The target was a DUF982 domain-containing protein from Mesorhizobium, and the binder was an antibody Fv. The site combined an acidic, partly aromatic helical surface with neighbouring strands and loops that carried both charged and hydrophobic side chains.

Target sequence: MNDRMFDNPVFVSEWKSLVQEIACLEDALEFLYEWPKNRRGPIYQTALRACQRAFDSGYPLSAARDAFAGFAKSANILEAVGTPPPWMLAPANHGGVAT

Starting design: VH: QVQLVQSGAEVKKPGASVKVSCKAFGYNFTKHYMHWVRQAPGQGLEWVGWILSRFNSTRYAQKFQGRVTMTRDTSISTAYMELSRLRSDDTAVYYCARQLSSKITGLGSWGQGTMVTVSS VL: DIQMTQSPSSVSASVGDRVTIACQASQYIRSRLNWYQQRPGKAPQLLIYAASILHSGVPSRFSGSGSGTDFTLTINSLQPEDFATYYCQQYLSGRATFGGGTKLEIK

This is the structural model for those sequences.
């Protein structure tokens, strides 16, 4: 069973471009392999190493996800949205009517 | 030009297995998710799963978990879907479809479809 | 599993009409929704991705809108070649789900 899904996907976006979901280890590795070589600093290298170790061995998938998220934050591409807006969770809320 | 060419129609009895092939042309086979989608006669589209050939990674719809196996042969740019323990309600056209990229999840290129008929 | 509900299941319209097709997700999917057109006897074709972005070669009379759970496909000034079945599809967390489809028929 080749299930390398993150428990919590990482969402990334550049310059208000299309928001991309990084849902699994494969997504993260593909993203990192395509990242510009002249922007591969120490935080990038940590994320790449963590994701490679998770792919090749028993390194925790959650730790690889967090390392990738740290890279995304440092690169200023991390999207802070991973939960529904509140109005979608609370149907028939008497005080919750908003636009 | 991106092109996906599928194997020919199959007629199977209940309980048998079927293996459908999808040969890819005109792009880097290893860099794109390949999806499988089926359509029963007169019905809608149903997602079966995907394979990403670079990592030999697969994901299946829960309904098919345990009955479907997706494989590939990178040397001939070909993806395969095998469905076992066939039932009459597995009768459908089976499509392969290429995801545009990891960023753009739309299925931009589709095979011609393979009719699989399961009857006694 | 994320359920996708399309409405209506079919619609009759005339050439030149504006047609709107709705799609609703059972949970929040941001804008991760694709639209496909399928003509009889043919494989589906991608129309719109990311809820609102037209795929290459798709005529500008097609548009998509919505985010979260409620999405629409609009066809302005319906043409003869637009009579087909339309499917929405979500793709979140590595899994896809299609809507049940909307058949657009000539009136």
């Amino acid at each position: 069973m080749n299930d390398r899904m993150f428990d919590n996907p990482v969402f990334v976006s550049e310059w208000k471009s299309l928001v991309q979901e990084i849902a699994c280890l494969e997504d993260a590795l593909e993203f990192l392999y395509e990242w510009p070589k002249n922007r591969r600093g120490p935080i990038y290298q940590t994320a790449l190493r963590a994701c490679q170790r998770a792919f090749d061995s028993g390194y925790p998938l959650s730790a690889a996800r967090d390392a990738f998220a740290g890279f995304a934050k440092s690169a200023n591409i991390l999207e802070a949205v991973g939960t529904p807006p509140p109005w979608m969770l609370a149907p028939a809320n008497h005080g919750g009517v908003a636009t | 030009q991106v092109q996906l060419v599928q194997s020919g129609a199959e007629v199977k009895k209940p309980g048998a297995s079927v293996k459908v092939s999808c040969k890819a042309f005109g792009y880097n086979f290893t860099k794109h998710y390949m999806h499988w989608v089926r359509q029963a006669p007169g019905q809608g589209l149903e997602w079966v799963g995907w394979i990403l050939s670079r990592f030999n990674s697969t994901r299946y719809a829960q309904k098919f978990q345990g009955r479907v196996t997706m494989t590939r042969d990178t040397s001939i740019s070909t993806a395969y879907m095998e469905l076992s323990r066939l039932r009459s309600d597995d009768t459908a056209v089976y499509y392969c479809a290429r995801q545009l990229s990891s960023k753009i999840t739309g299925l931009g290129s589709w095979g011609q479809g393979t009719m699989v008929t399961v009857s006694s | 599993d994320i359920q996708m509900t399309q409405s209506p299941s079919s619609v009759s319209a005339s050439v030149g009409d504006r047609v709107t097709i709705a799609c609703q997700a059972s949970q929040y999917i941001r804008s991760r929704l694709n639209w496909y057109q399928q003509r009889p006897g043919k494989a589906p074709q991608l129309l719109i991705y990311a809820a609102s972005i037209l795929h290459s070669g798709v005529p500008s009379r097609f548009s998509g809108s919505g985010s979260g759970t409620d999405f629409t496909l609009t066809i302005n000034s319906l043409q003869p070649e637009d009579f087909a079945t339309y499917y929405c599809q979500q793709y979140l967390s590595g899994r896809a789900t299609f809507g049940g489809g909307t058949k657009l028929e000539i009136k």

All structures and binding outcomes here came from computation, not from experiment. Numbering runs sequentially along each chain rather than by an antibody scheme. Each change was made on the baseline, the best design up to that round.

## Round 1: VH Ser57Leu

VH Ser57Leu was predicted to underperform the baseline by a wide margin and was dropped. In CDR-H2, the serine had hydrogen-bonded to target Arg4 and Glu26 and rested against the latter. The variant could not be placed reliably, but a leucine side chain cannot make those bonds and may also have been too bulky.

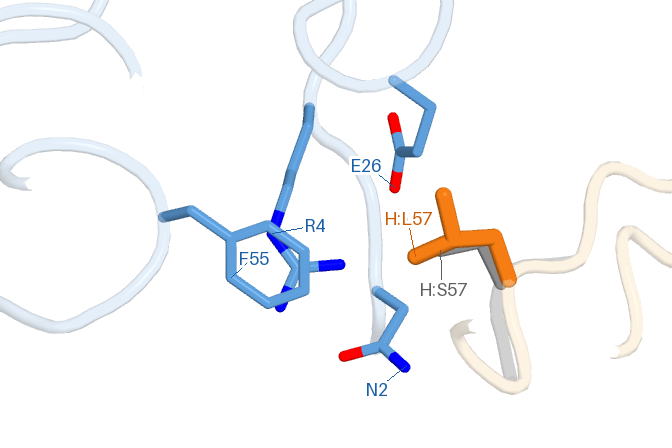
VH Ser57Leu laid onto the baseline pose, with the old side chain gray, the new one orange, and target Arg4, Glu26 and Phe55 blue. The close-ups each come from a single predicted structure, whose polar contacts are dashed; the description keeps to bonds found in a majority of the models.

## Round 2: VH Arg54Ser

When VH Arg54Ser was made, predicted binding was far poorer, so arginine stayed. This CDR-H2 residue had lain against target Glu30 and formed a salt bridge with it. No dependable pose emerged for the variant, whose short, neutral serine presumably could not replace that pairing.

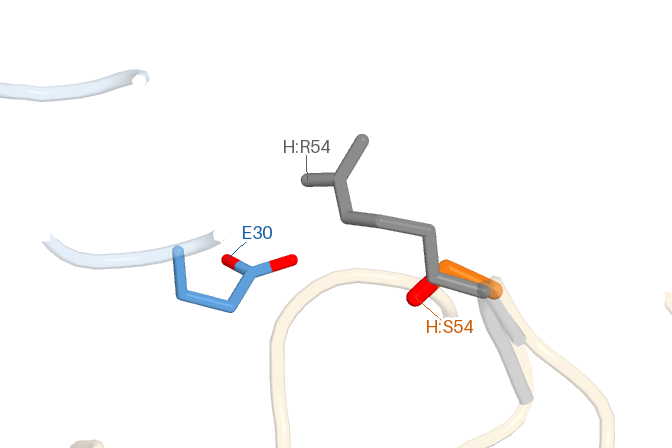
VH Arg54Ser laid onto the baseline pose beside target Glu30.

## Round 3: VL Ser93Tyr

With VL Ser93Tyr, the modelled complex seemed about as tightly bound, and the baseline stood. The CDR-L3 serine had hydrogen-bonded to target Glu21 through both backbone and side chain. Tyrosine kept the backbone bond and exchanged the other for packing against target Pro9, apparently an even trade.

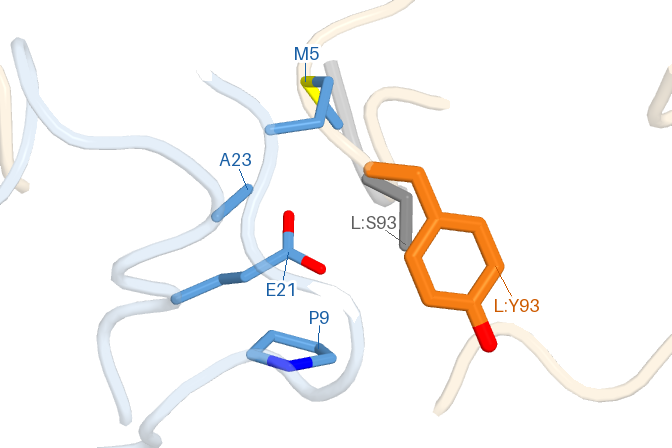
VL Ser93Tyr with target Met5, Pro9 and Glu21.

## Round 4: VL Ser93Arg

With VL Ser93Arg, the binder was expected to bind more tightly, and this became the baseline. Like tyrosine, arginine met target Pro9 and kept only the backbone bond to Glu21, while VL Arg32 lost its salt bridge to that glutamate. Since similar packing had not helped tyrosine, positive charge near the acidic target surface may have made the difference.

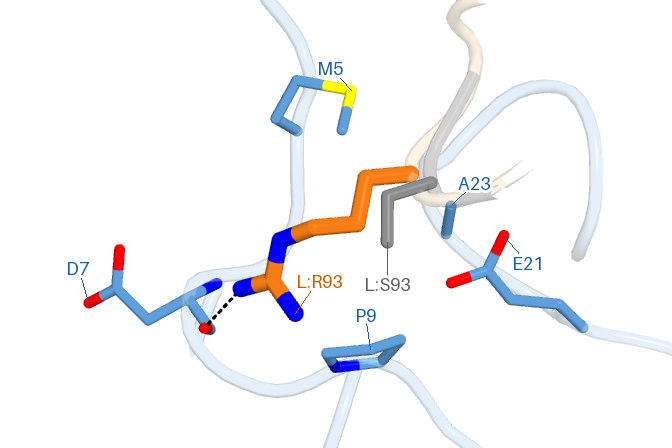
VL Ser93Arg with target Met5, Asp7, Pro9 and Glu21.

## Round 5: VH Lys103Ala

Carrying VH Lys103Ala, the computed complex appeared far less stable than the baseline, and lysine was retained. From CDR-H3, it had formed a salt bridge with target Glu14 and leaned on Gln20. The variant's pose was uncertain, but alanine probably lacked both the charge and the reach needed here.

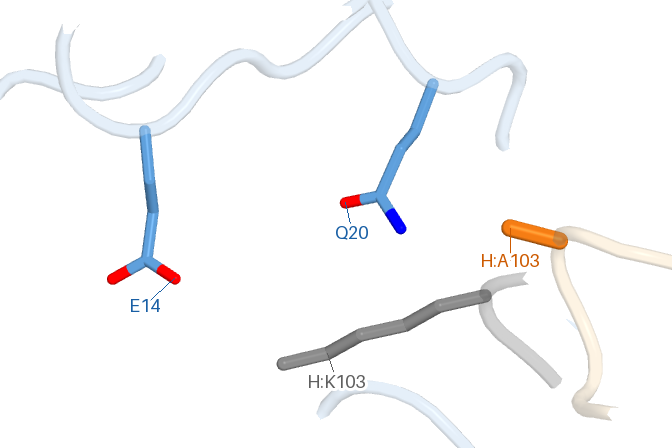
VH Lys103Ala with target Glu14 and Gln20.

## Round 6: VH Phe55Lys

VH Phe55Lys fell far short of the baseline in predicted binding and was discarded. The CDR-H2 ring had nestled among target Glu26, Leu29, Glu30, Tyr33 and Phe55, all in helices. Lysine gave no trustworthy pose, suggesting that this patch needed a nonpolar partner despite its glutamates.

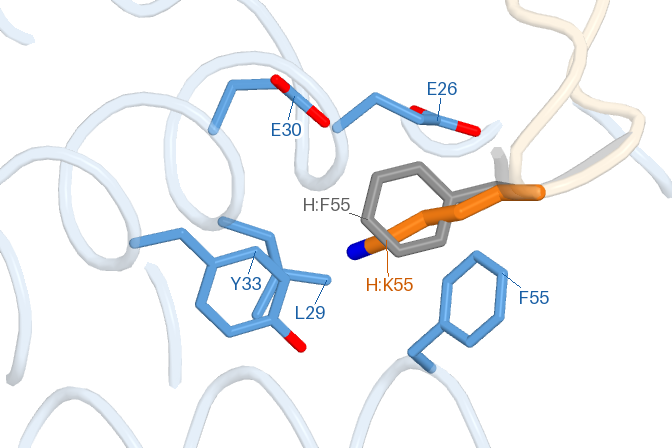
VH Phe55Lys laid onto the baseline pose among target Glu26, Leu29, Glu30, Tyr33 and Phe55.

## Round 7: VL Arg32Phe

Once VL Arg32Phe was made, predicted binding was better, and the change was carried forward. The CDR-L1 arginine, already without its salt bridge, had hydrogen-bonded to the backbone of target Val19 and touched Glu21. Phenylalanine instead packed against target Phe11 and Val19. Covering these hydrophobic side chains was probably worth more than the lost hydrogen bond.

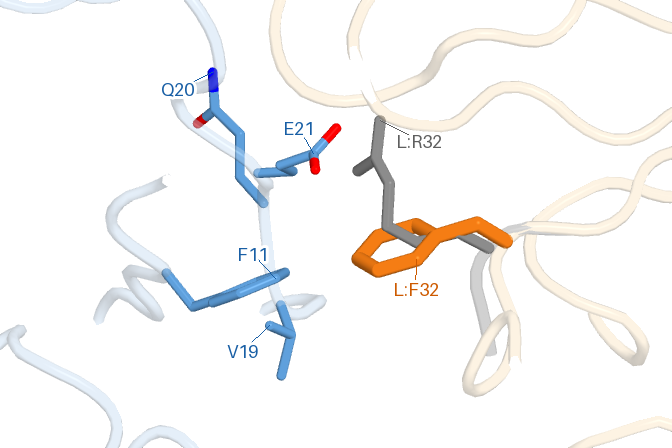
VL Arg32Phe with target Phe11, Val19 and Glu21.

## Round 8: VL Tyr28Pro

With VL Tyr28Pro, the complex seemed about as tightly bound in the model, and tyrosine stayed. Its ring in CDR-L1 had rested on target Pro84 and Met88, whereas proline made no lasting contact. The pose shifted and VL Leu92 lost its packing against target Glu21, so these contacts appeared dispensable.

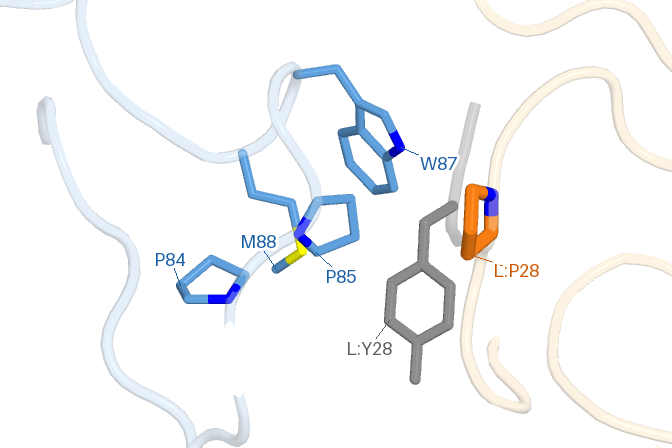
VL Tyr28Pro with target Pro84, Pro85, Trp87 and Met88.

## Round 9: VL Tyr49Phe

With VL Tyr49Phe, the binder was expected to bind about as tightly, leaving the baseline unchanged. This framework tyrosine had lain against target Leu18, and phenylalanine did not hold that contact consistently. Neither the contact nor the hydroxyl seemed to contribute much.

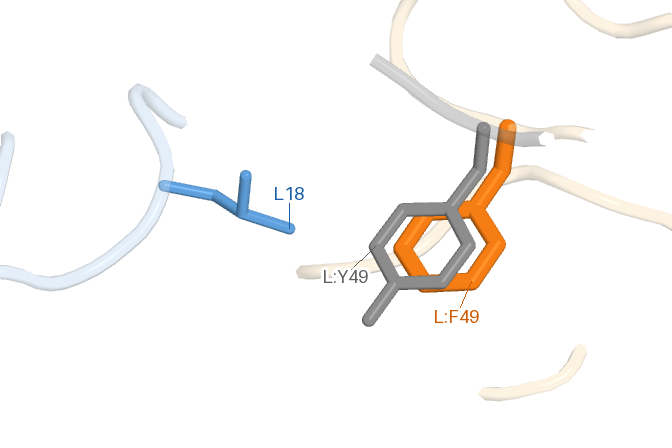
VL Tyr49Phe beside target Leu18.

## Round 10: VH Phe55Asn

Carrying VH Phe55Asn, the modelled complex appeared much less stable, and the change was rejected. It removed the ring that had covered the patch around target Leu29, Tyr33 and Phe55, and no reliable pose resulted. Neutral asparagine and charged lysine both fared badly, which pointed to lost hydrophobic packing as the shared cause.

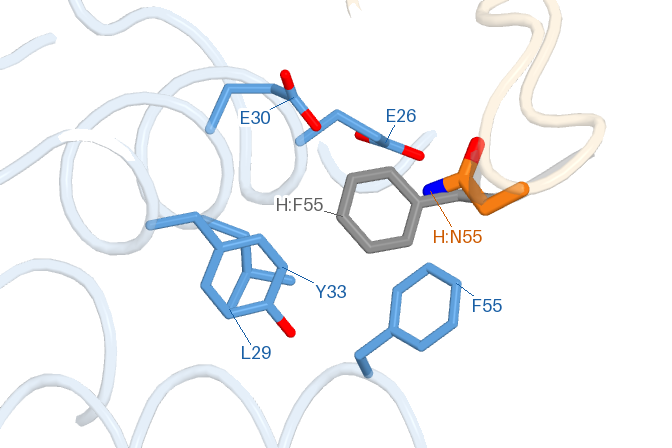
VH Phe55Asn laid onto the baseline pose near target Leu29, Tyr33 and Phe55.

## Round 11: VL Tyr28Asp

VL Tyr28Asp was predicted to roughly match the baseline and was not adopted. Aspartate gave up the packing on target Pro84 and Met88 without finding a stable partner, and VL Leu92 again lost its packing against target Glu21. Tolerance of both proline and aspartate suggested a peripheral position.

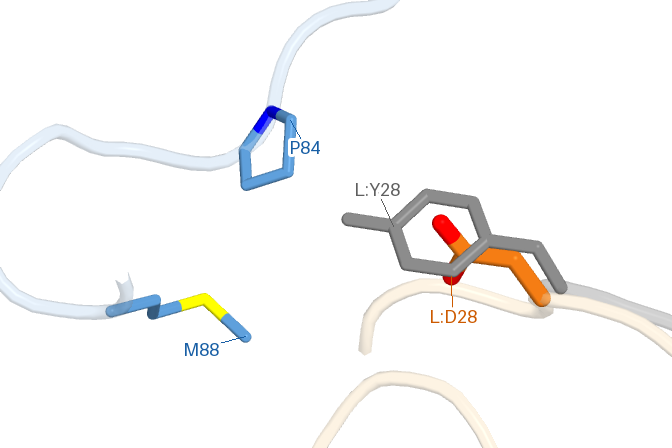
VL Tyr28Asp with target Pro84 and Met88.

## Round 12: VH Ile104Asp

When VH Ile104Asp was made, computed binding was poorer, so isoleucine remained. Both residues only grazed target Leu18 from CDR-H3, so the contacts did not explain the result. A carboxylate may have been unwelcome near an acidic target, or may have unsettled the loop.

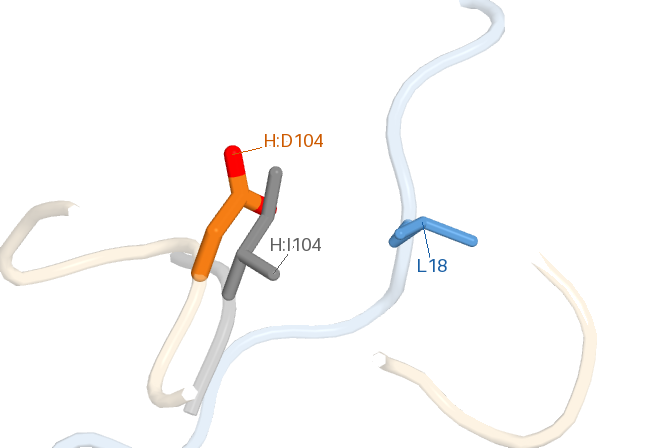
VH Ile104Asp beside target Leu18.

## Round 13: VH Leu52Asn

With VH Leu52Asn, the predicted complex seemed about as tightly bound, and leucine was kept. In CDR-H2, it had packed against target Glu26 and Glu30, whereas asparagine hydrogen-bonded to Glu30. The polar bond plausibly offset the lost packing, since glutamate offers both a carbon chain and a hydrogen-bond acceptor.

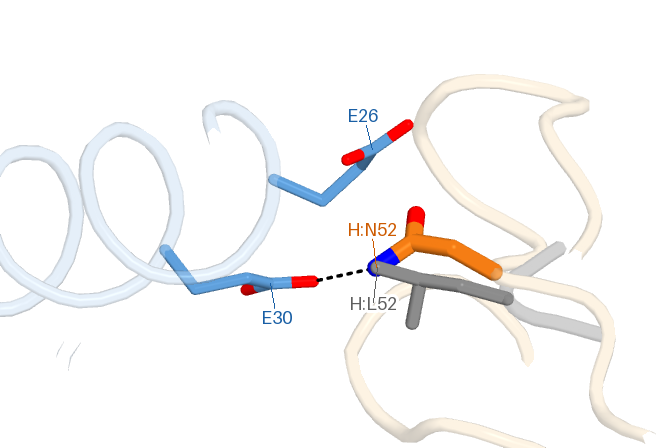
VH Leu52Asn with target Glu26 and Glu30.

## Round 14: VH Ser57Lys

With VH Ser57Lys, the binder was expected to bind far less tightly, and serine stayed. Lysine still lay against target Glu26 and bonded to the backbone of target Asn2, but lost serine's hydrogen bond to Glu26. Together with the leucine result, this suggested that a small hydrogen-bonding residue mattered more here than complementary charge.

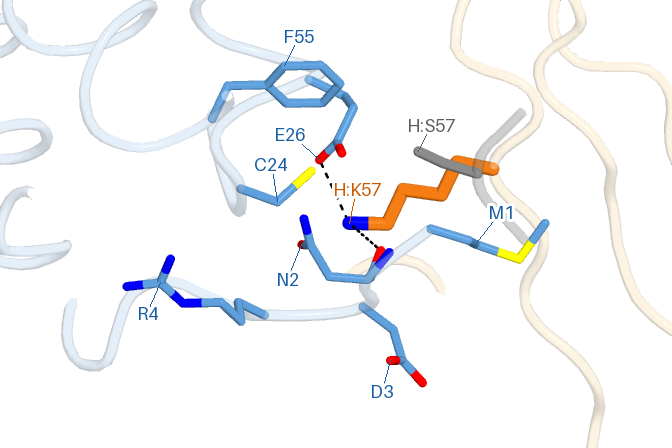
VH Ser57Lys with target Asn2, Arg4, Glu26 and Phe55.

## Round 15: VL Leu92Thr

Carrying VL Leu92Thr, the modelled complex appeared more stable than the baseline, and the change was kept. The CDR-L3 leucine had packed against target Glu21, which threonine only brushed. Elsewhere, VH Lys31 gained a salt bridge to target Glu34, and VH Tyr33 and VH Trp50 settled against target Glu26, while VH Arg54 lost its packing on target Glu30 but kept the salt bridge. The smaller residue may have let VH seat better on the helix.

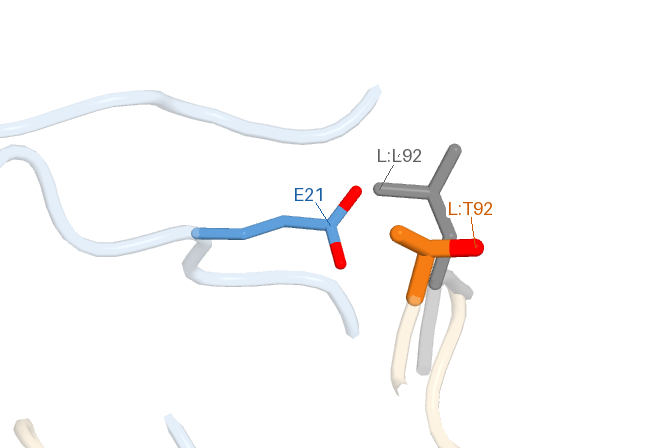
VL Leu92Thr beside target Glu21.

## The resulting design

The best design combined VL Arg32Phe/Leu92Thr/Ser93Arg. It was predicted to bind far better than the start, and its interface was modelled with confidence.

Final sequence: VH: QVQLVQSGAEVKKPGASVKVSCKAFGYNFTKHYMHWVRQAPGQGLEWVGWILSRFNSTRYAQKFQGRVTMTRDTSISTAYMELSRLRSDDTAVYYCARQLSSKITGLGSWGQGTMVTVSS VL: DIQMTQSPSSVSASVGDRVTIACQASQYIRSFLNWYQQRPGKAPQLLIYAASILHSGVPSRFSGSGSGTDFTLTINSLQPEDFATYYCQQYTRGRATFGGGTKLEIK

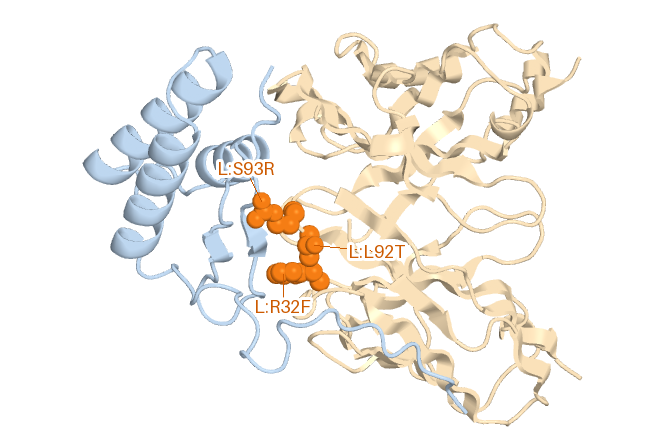
The whole final complex, with the target pale blue, the binder pale orange, and the VL Arg32Phe/Leu92Thr/Ser93Arg side chains as orange spheres.

## What the predictions favored

On the helical surface, the predictions favored an aromatic ring at VH 55 against target Leu29, Tyr33 and Phe55, and a small hydrogen-bond donor at VH 57 beside target Glu26. Long, positive side chains suited VH 54 and VH 103, opposite target Glu30 and Glu14 respectively.

In VL, they favored phenylalanine at 32 over target Phe11 and Val19, compact threonine at 92, and arginine at 93. In the final model, that arginine lay against target Met5 and Pro9 and bonded to the backbone of target Phe6 and Asp7. VL 28, VL 49 and VH 52 tolerated the replacements tried, without gain.

The predictions argued against bulk at VH 57, polar or charged replacements at VH 55, short neutral residues at VH 54 or VH 103, and aspartate at VH 104. Although the target was acidic, added positive charge was no substitute for local fit.